Student: The target is a NUDIX hydrolase from Bacillales: MEPKWLDWAKQLQSIAQAGLTYSKDVYDLERFEIIRNISVDILAHYTSMDRPVIKDLFAGETGYATPKVDIRAVVFKDDKILMVRENTDGNWALPGGWADIGHTPSEVAVKEVKEESGFNVNPIKVLAVTDKKCHPHPPSAFHVYKIFIQCEIIGGVPAKGIETSEVKFFAENELPTLSTARNTKSQIEMAFKYLKNPHEAVYFD

The starting minibinder is: MSEERKRLIREIQKLQRMLYELRDGDDEEDVVYRILADAYLDKIKRTKSDEDAEKASKLYEKALRKKIAKLKRKRRERQ

Predicted structure:
């Protein structure tokens, strides 16, 4: 569960970002900058990390703040699910990443599978749309919506990507340690439910 | 992606892996480092110039190495 101080910091940051984008009054801009600095100071209170680094990483965006969109690809072969081993924590995740401007969710899924696992796939259907805060993910700097897209293999050979060290298929009863920032156990179990019951309605929060 | 950008990503990922392996629970400081990791990697991938990416990487690397050294000291003191 996400701590309240982080939730408050994220809310203040998003409000300040929007205010700095749309306000034209110089005194309102000064007030929104103070709010942005407070959001950064909440994070800075807990660490010796340099404040400019925190501000750049946490509060460096412009424009109206919206949740970020994460795309996860669900790929089966012989009733096993495709996973990749993340370099950052050594644990296993569905191929995926942030949705890029200029790409549809299905295009992102195809791209991420190719880049992270070497496989070429066709997108089939959306399985789920979740809000990261509704599931037992570790705390995050961002508010995130996750879209799980089932894809089928049409070619390619297994190949690791820049951010991954291994590519492997796992049976449902032999799941590895998961990178829970990317996917929870219940989300992987949901994916196998769709394998067994392909007409199951899309899950959403 | 340039070879220089790939090198920066790999180096930071090594440090993040060390931080993950040395982590000691739900300390607020650990939360801050963990939540900024994704923001950092996203920024490095999206930064247009290799020079700007290297500048940002040096600052974040310094912060990570400092935290890793702190955690290693704590682990030794518990032995």
């Amino acid at each position: 569960m996400e701590p309240k101080w982080l939730d408050w910091a994220k809310q203040l940051q998003s409000i300040a970002q929007a205010g700095l984008t749309y306000s034209k009054d110089v005194y309102d801009l000064e007030r929104f900058e103070i709010i942005r600095n407070i959001s950064v100071d909440i994070l800075a209170h807990y660490t010796s990390m340099d404040r400019p680094v925190i501000k750049d990483l946490f509060a460096g965006e412009t424009g109206y703040a919206t949740p970020k969109v994460d795309i996860r690809a669900v790929v089966f072969k012989d009733d096993k699910i495709l996973m990749v081993r993340e370099n950052t924590d050594g644990n296993w995740a569905l191929p995926g990443g942030w949705a890029d401007i200029g790409h549809t969710p299905s295009e992102v899924a195809v791209k991420e599978v190719k880049e992270e696992s070497g496989f070429n796939v066709n997108p089939i259907k959306v399985l789920a749309v979740t809000d990261k805060k509704c599931h037992p993910h570790p705390p995050s700097a961002f508010h995130v919506y996750k879209i799980f897209i089932q894809c089928e293999i049409i070619g390619g050979v297994p190949a690791k990507g820049i951010e991954t060290s291994e590519v492997k298929f796992f049976a449902e009863n032999e799941l590895p340690t998961l990178s829970t920032a990317r996917n929870t156990k219940s989300q992987i179990e949901m994916a196998f439910k769709y394998l067994k019951n392909p007409h199951e309605a899309v899950y959403f929060d | 992606m340039s070879e220089e950008r790939k090198r920066l990503i790999r180096e930071i990922q090594k440090l993040q892996r060390m931080l993950y392996e040395l982590r000691d629970g739900d300390d607020e400081e650990d939360v801050v480092y963990r939540i900024l990791a994704d923001a950092y990697l996203d920024k490095i991938k999206r930064t247009k110039s290799d020079e700007d990416a290297e500048k940002a990487s040096k600052l974040y690397e310094k912060a990570l190495r400092k935290k890793i050294a702190k955690l290693k000291r704590k682990r030794r003191e518990r032995q």

Tutor: All structures and outcomes here come from computational prediction and may not reflect real binding.

Student: The first trial gives the binder glycine in place of Arg17, phenylalanine in place of Ile35 and glutamine in place of Arg46. What is the net effect on binding?

Tutor: A large predicted loss. On the first helix, Arg17 hydrogen-bonds to the target's Asn87 and Thr88; glycine only grazes Thr88. On the second, Ile35 nestles against target Leu6 and Pro139 to Ala141, whereas bulkier phenylalanine reaches just Pro138. Gln46 loses a salt bridge to target Asp100, and the binder shifts.

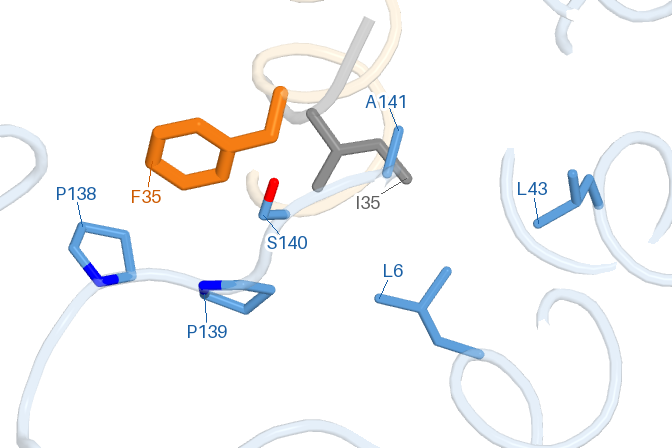
Phenylalanine (orange) in place of Ile35 (gray), near target Leu6 and Pro138 to Ala141 (blue). These views use one predicted model apiece and draw its polar contacts as dashes; the text follows the consensus of the predictions, so the two can differ.

Student: Evaluate glutamine in place of Ile9, glutamate in place of Leu36 and arginine in place of Lys45.

Tutor: Predicted affinity falls sharply, and the binder has no reliable placement. Originally Ile9 touches target Ile162, Lys45 pairs with target Glu163, and Leu36 sits against target Met49, Ile54, Leu57 and Phe58. Burying a charge in that greasy patch is a likely culprit.

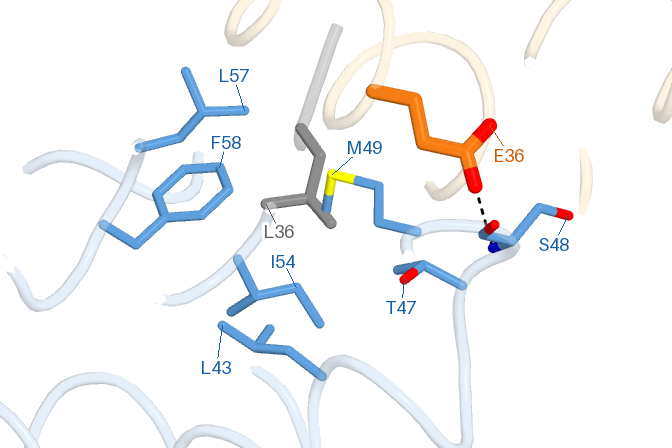
Glutamate in place of Leu36, near target Met49, Ile54, Leu57 and Phe58.

Student: Does valine in place of both Ile9 and Ile35 improve binding?

Tutor: No, predicted binding declines. Val9 loses the target's Ile162, while Val35 keeps isoleucine's partners. Each is one carbon smaller, so packing may be looser.

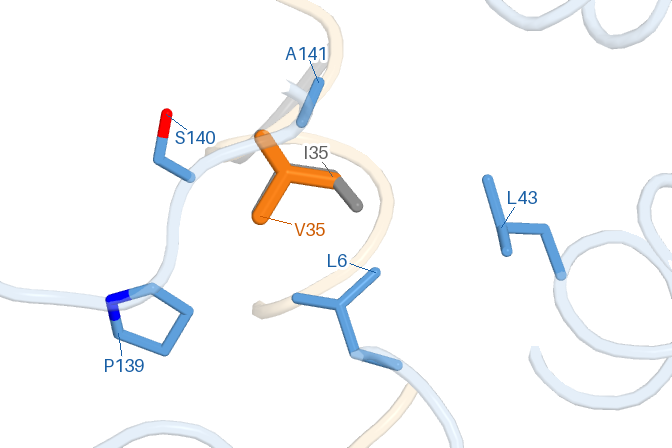
Valine in place of Ile35, near target Leu6 and Pro139 to Ala141.

Student: With isoleucine in place of Leu36 and valine in place of Ala63, does it bind less well?

Tutor: Yes, far less well in the model, with no credible arrangement. Both original residues touch target Met49, Ala63 from the third helix. Crowding is possible, but neither edit can be singled out.

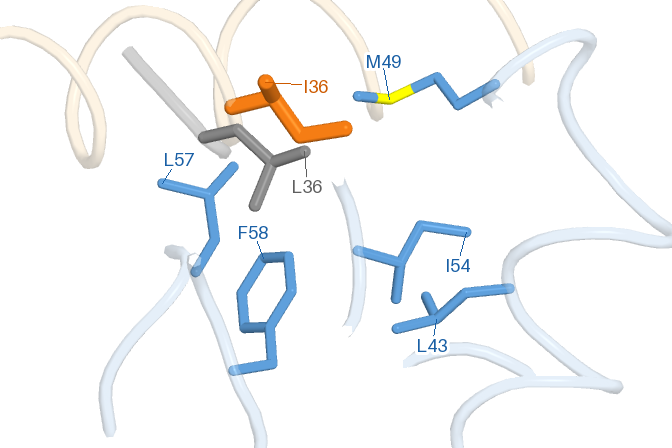
Isoleucine in place of Leu36, near target Met49, Ile54, Leu57 and Phe58.

Student: Would leucine in place of Glu28 and glutamine in place of Glu29 disrupt binding?

Tutor: Yes, severe disruption is predicted. At the start of the second helix, Glu28 lies against target Trp5 and Tyr46, and Glu29 hydrogen-bonds to target Thr47 and Ser48. Their replacements make only glancing contact, suggesting the carboxylates help anchor this end.

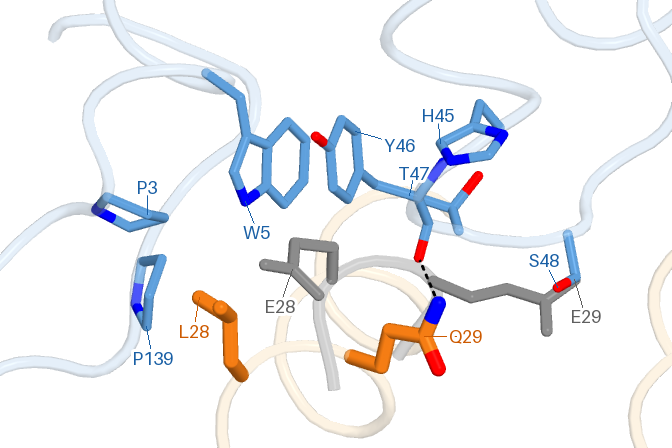
Leucine in place of Glu28 and glutamine in place of Glu29, near target Trp5 and Tyr46 to Ser48, with the old binder overlaid.

Student: Leucine in place of Glu29, methionine in place of Leu41: good idea or bad?

Tutor: Bad; predicted binding drops. Leucine's side chain cannot hydrogen-bond, and it leaves the target. Met41 trades a faint touch on target Thr88 for Glu163, apparently too little compensation.

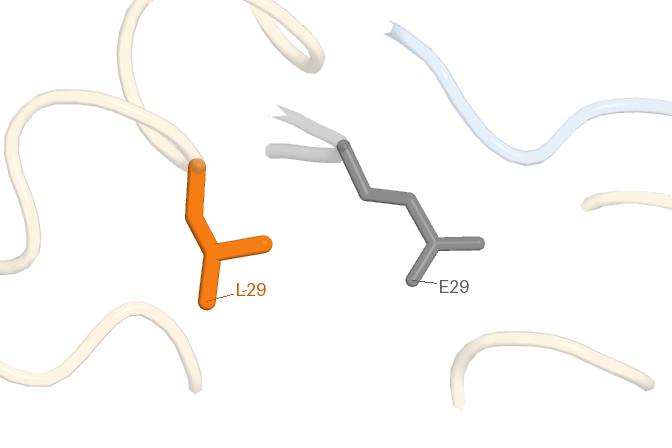
Leucine in place of Glu29, with the old binder overlaid and no target residue close enough to draw.

Student: What is the net effect of phenylalanine in place of Tyr33 and leucine in place of Ala39?

Tutor: A predicted gain, so both enter the working design. Phe33 keeps tyrosine's contact with target Met49. Ala39 reached only target Leu57, while leucine adds Phe58, Ala141 and Phe142. Filling that hydrophobic hollow probably helps, though the edits come together.

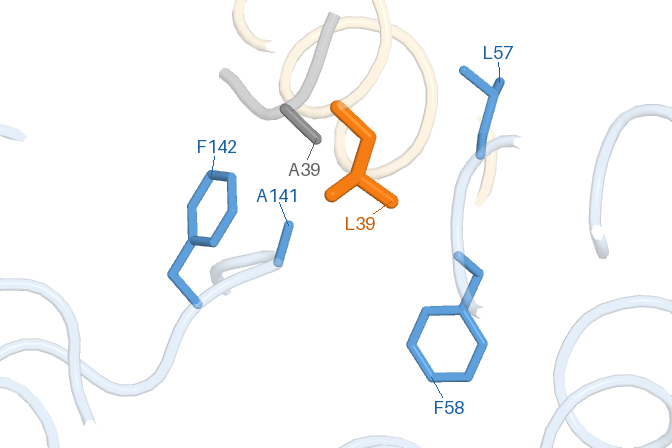
Leucine in place of Ala39, near target Leu57, Phe58, Ala141 and Phe142.

Student: How is affinity affected by asparagine in place of Gln16 and leucine in place of both Glu28 and Ile35?

Tutor: It is expected to plunge, and no dependable complex emerges. The edits disturb contacts with target Thr88, Trp5 and the Pro139 loop at once, so the cause is unclear.

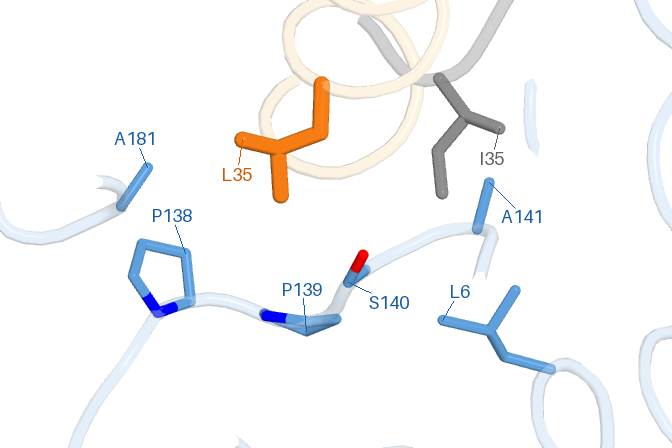
Leucine in place of Ile35, near target Leu6 and Pro138 to Ala141.

Student: Is binding improved by glutamate in place of Gln13, histidine in place of Phe33 and phenylalanine in place of Leu39?

Tutor: No, it is predicted to be far weaker, with the binder's position uncertain. Gln13 hydrogen-bonds to target Asn87 and lies beside Glu163, which could repel glutamate. Histidine is more polar against target Met49, and phenylalanine may overfill leucine's hollow.

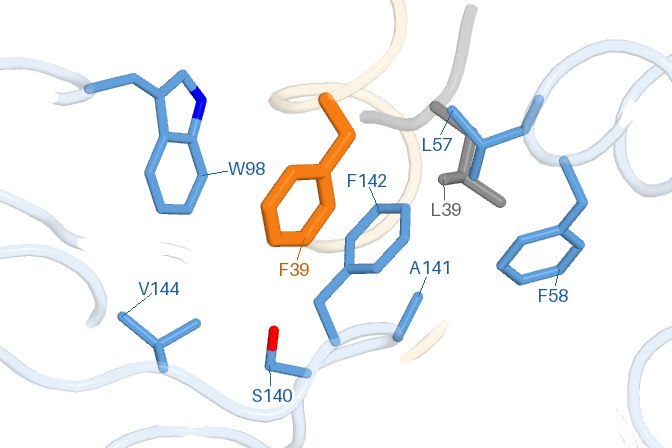
Phenylalanine in place of Leu39, near target Leu57, Phe58, Ala141 and Phe142.

Student: Is binding weaker with methionine in place of Val32, phenylalanine in place of Arg34 and leucine in place of Tyr60?

Tutor: No, the model has it stronger, and all three join the working design. The longer Met32 keeps target Trp5 and Thr47, trading Leu43 for Leu6 and Pro139. Phe34 rests on target Thr88, where arginine had no stable partner. Leu60 gives up a hydrogen bond to target Asp56. The binder also shifts, so credit is hard to divide.

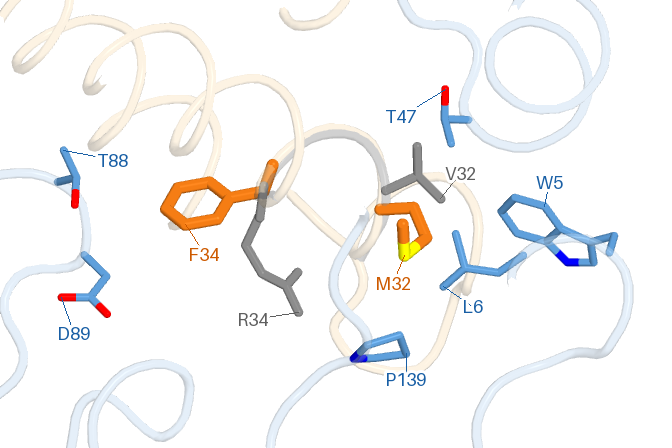
Methionine in place of Val32 and phenylalanine in place of Arg34, near target Trp5, Leu6, Thr88 and Pro139, with the old binder overlaid.

Student: Would leucine in place of Phe34 and phenylalanine in place of Leu60 disrupt binding?

Tutor: Yes, badly, according to the prediction. Leu34 loses target Thr88, while either residue at position 60 only brushes target Met49 and Val53. That hints that the ring at 34 matters.

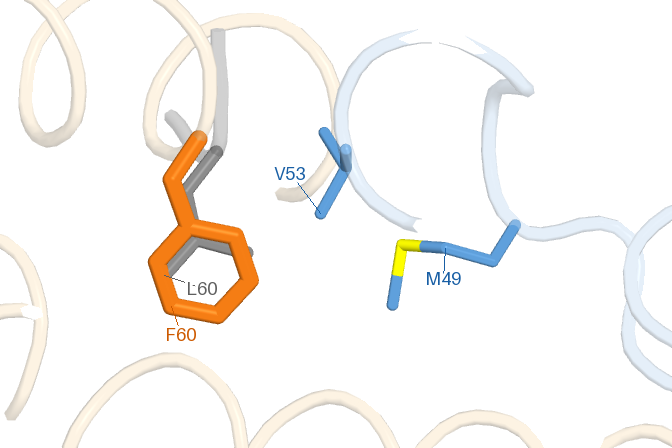
Phenylalanine in place of Leu60, near target Met49 and Val53.

Student: Good or bad: methionine in place of Leu39 and glutamine in place of Lys67?

Tutor: Bad; computed affinity drops. Met39 keeps the same target neighbours, and Gln67 loses only a faint touch on target Ser48. Binder Glu28 also loses its hydrogen bond to target Trp5, but the contacts offer no clear explanation.

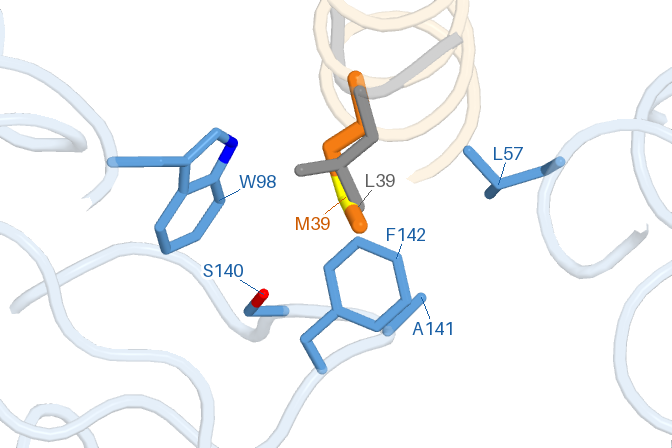
Methionine in place of Leu39, near target Leu57, Ala141 and Phe142.

Student: What net effect comes from asparagine in place of Arg17 and leucine in place of Met32?

Tutor: A large expected loss. The shorter Asn17 forfeits the hydrogen bonds to target Asn87 and Thr88, and binder Gln13 also lets go of Asn87. Leu32 misses target Leu6. As with glycine, shortening position 17 seems to loosen the first helix's grip.

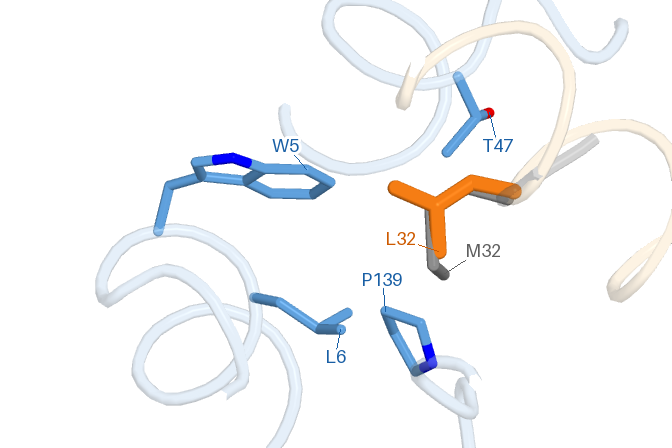
Leucine in place of Met32, near target Trp5, Leu6, Thr47 and Pro139.

Student: Assess isoleucine in place of Leu36 with tyrosine in place of the binder's Thr47.

Tutor: Predicted affinity increases, and the working design takes both. Ile36 keeps leucine's contacts with target Thr47 and Met49. From a binder loop, Tyr47 hydrogen-bonds to target Asp56, which threonine did not reach. Binder Lys43 exchanges its salt bridge with Asp56 for hydrogen bonds to the target backbone. Isoleucine's earlier setback may therefore reflect Val63 or the different surroundings.

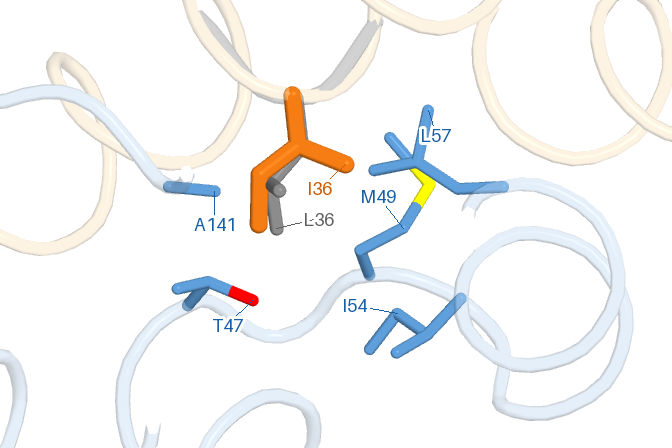
Isoleucine in place of Leu36, near target Thr47, Met49, Ile54 and Leu57.

Student: Does binding improve with valine in place of Met32 and tyrosine in place of Phe34?

Tutor: No, it is predicted to be on a par, so the working design stays. Val32 loses target Leu6 and Pro139, while tyrosine adds hydrogen bonds to target Thr88. The effects may cancel, or both may be small.

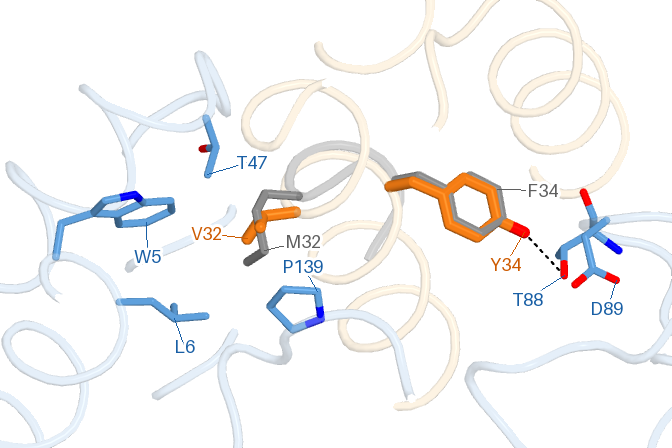
Valine in place of Met32 and tyrosine in place of Phe34, near target Trp5, Leu6, Thr88 and Pro139.

Student: Does it bind less well with arginine in place of both Glu28 and Asp38, and glutamine in place of Ala37?

Tutor: Yes, much less well in the prediction. Arg28 loses target Trp5, and position 37 still only skims target Met49. Asp38 formed a salt bridge with target Arg182; arginine gains bridges to target Glu86 and Asp89 but brings like charge beside Arg182. The first helix also loses contacts with target Thr88.

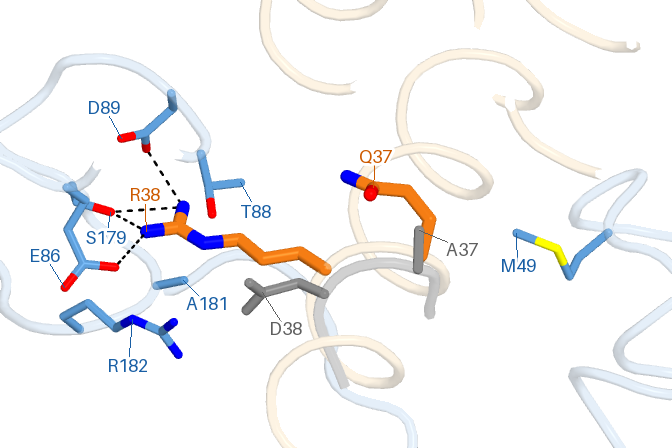
Arginine in place of Asp38 and glutamine in place of Ala37, near target Met49, Glu86, Asp89 and Arg182.

Student: Which design is best overall?

Tutor: The one carrying Met32, Phe33, Phe34, Ile36, Leu39, Tyr47 and Leu60. It is predicted to bind far better than the start, with a confidently modelled interface: MSEERKRLIREIQKLQRMLYELRDGDDEEDVMFFIIADLYLDKIKRYKSDEDAEKASKLLEKALRKKIAKLKRKRRERQ

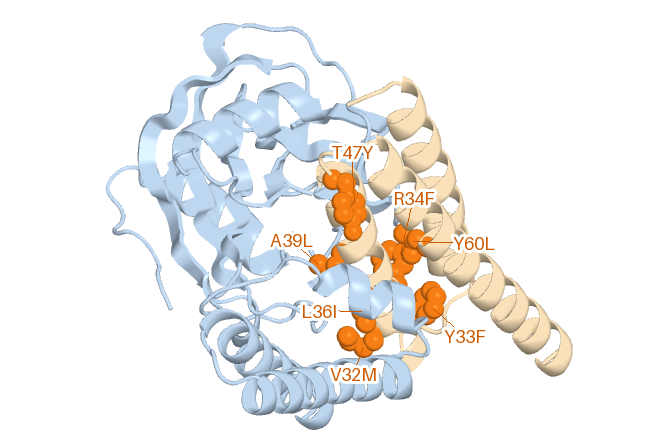
The final complex, with the target pale blue, the binder pale orange and changed side chains as orange spheres.

Student: What does this target want from a binder?

Tutor: The predictions favor a hydrophobic face on the binder's second helix: methionine or perhaps valine at 32 against target Trp5, Phe33 and Ile36 against target Met49, Ile35 by target Pro138, and Leu39 between target Leu57 and Phe142. An aromatic ring at 34 suits target Thr88.

Around that face, they favor polar anchors: binder Gln13 and Arg17 on the target's Asn87 loop, Glu28 and Glu29 at target Trp5 and Ser48, Asp38 opposite target Arg182, and Tyr47 reaching target Asp56.

They disfavor shortening Arg17, replacing those acidic residues, putting charge at 36, and exchanging Ile35 or Leu39 even for other hydrophobic residues. Since every trial combines edits, each preference remains an inference.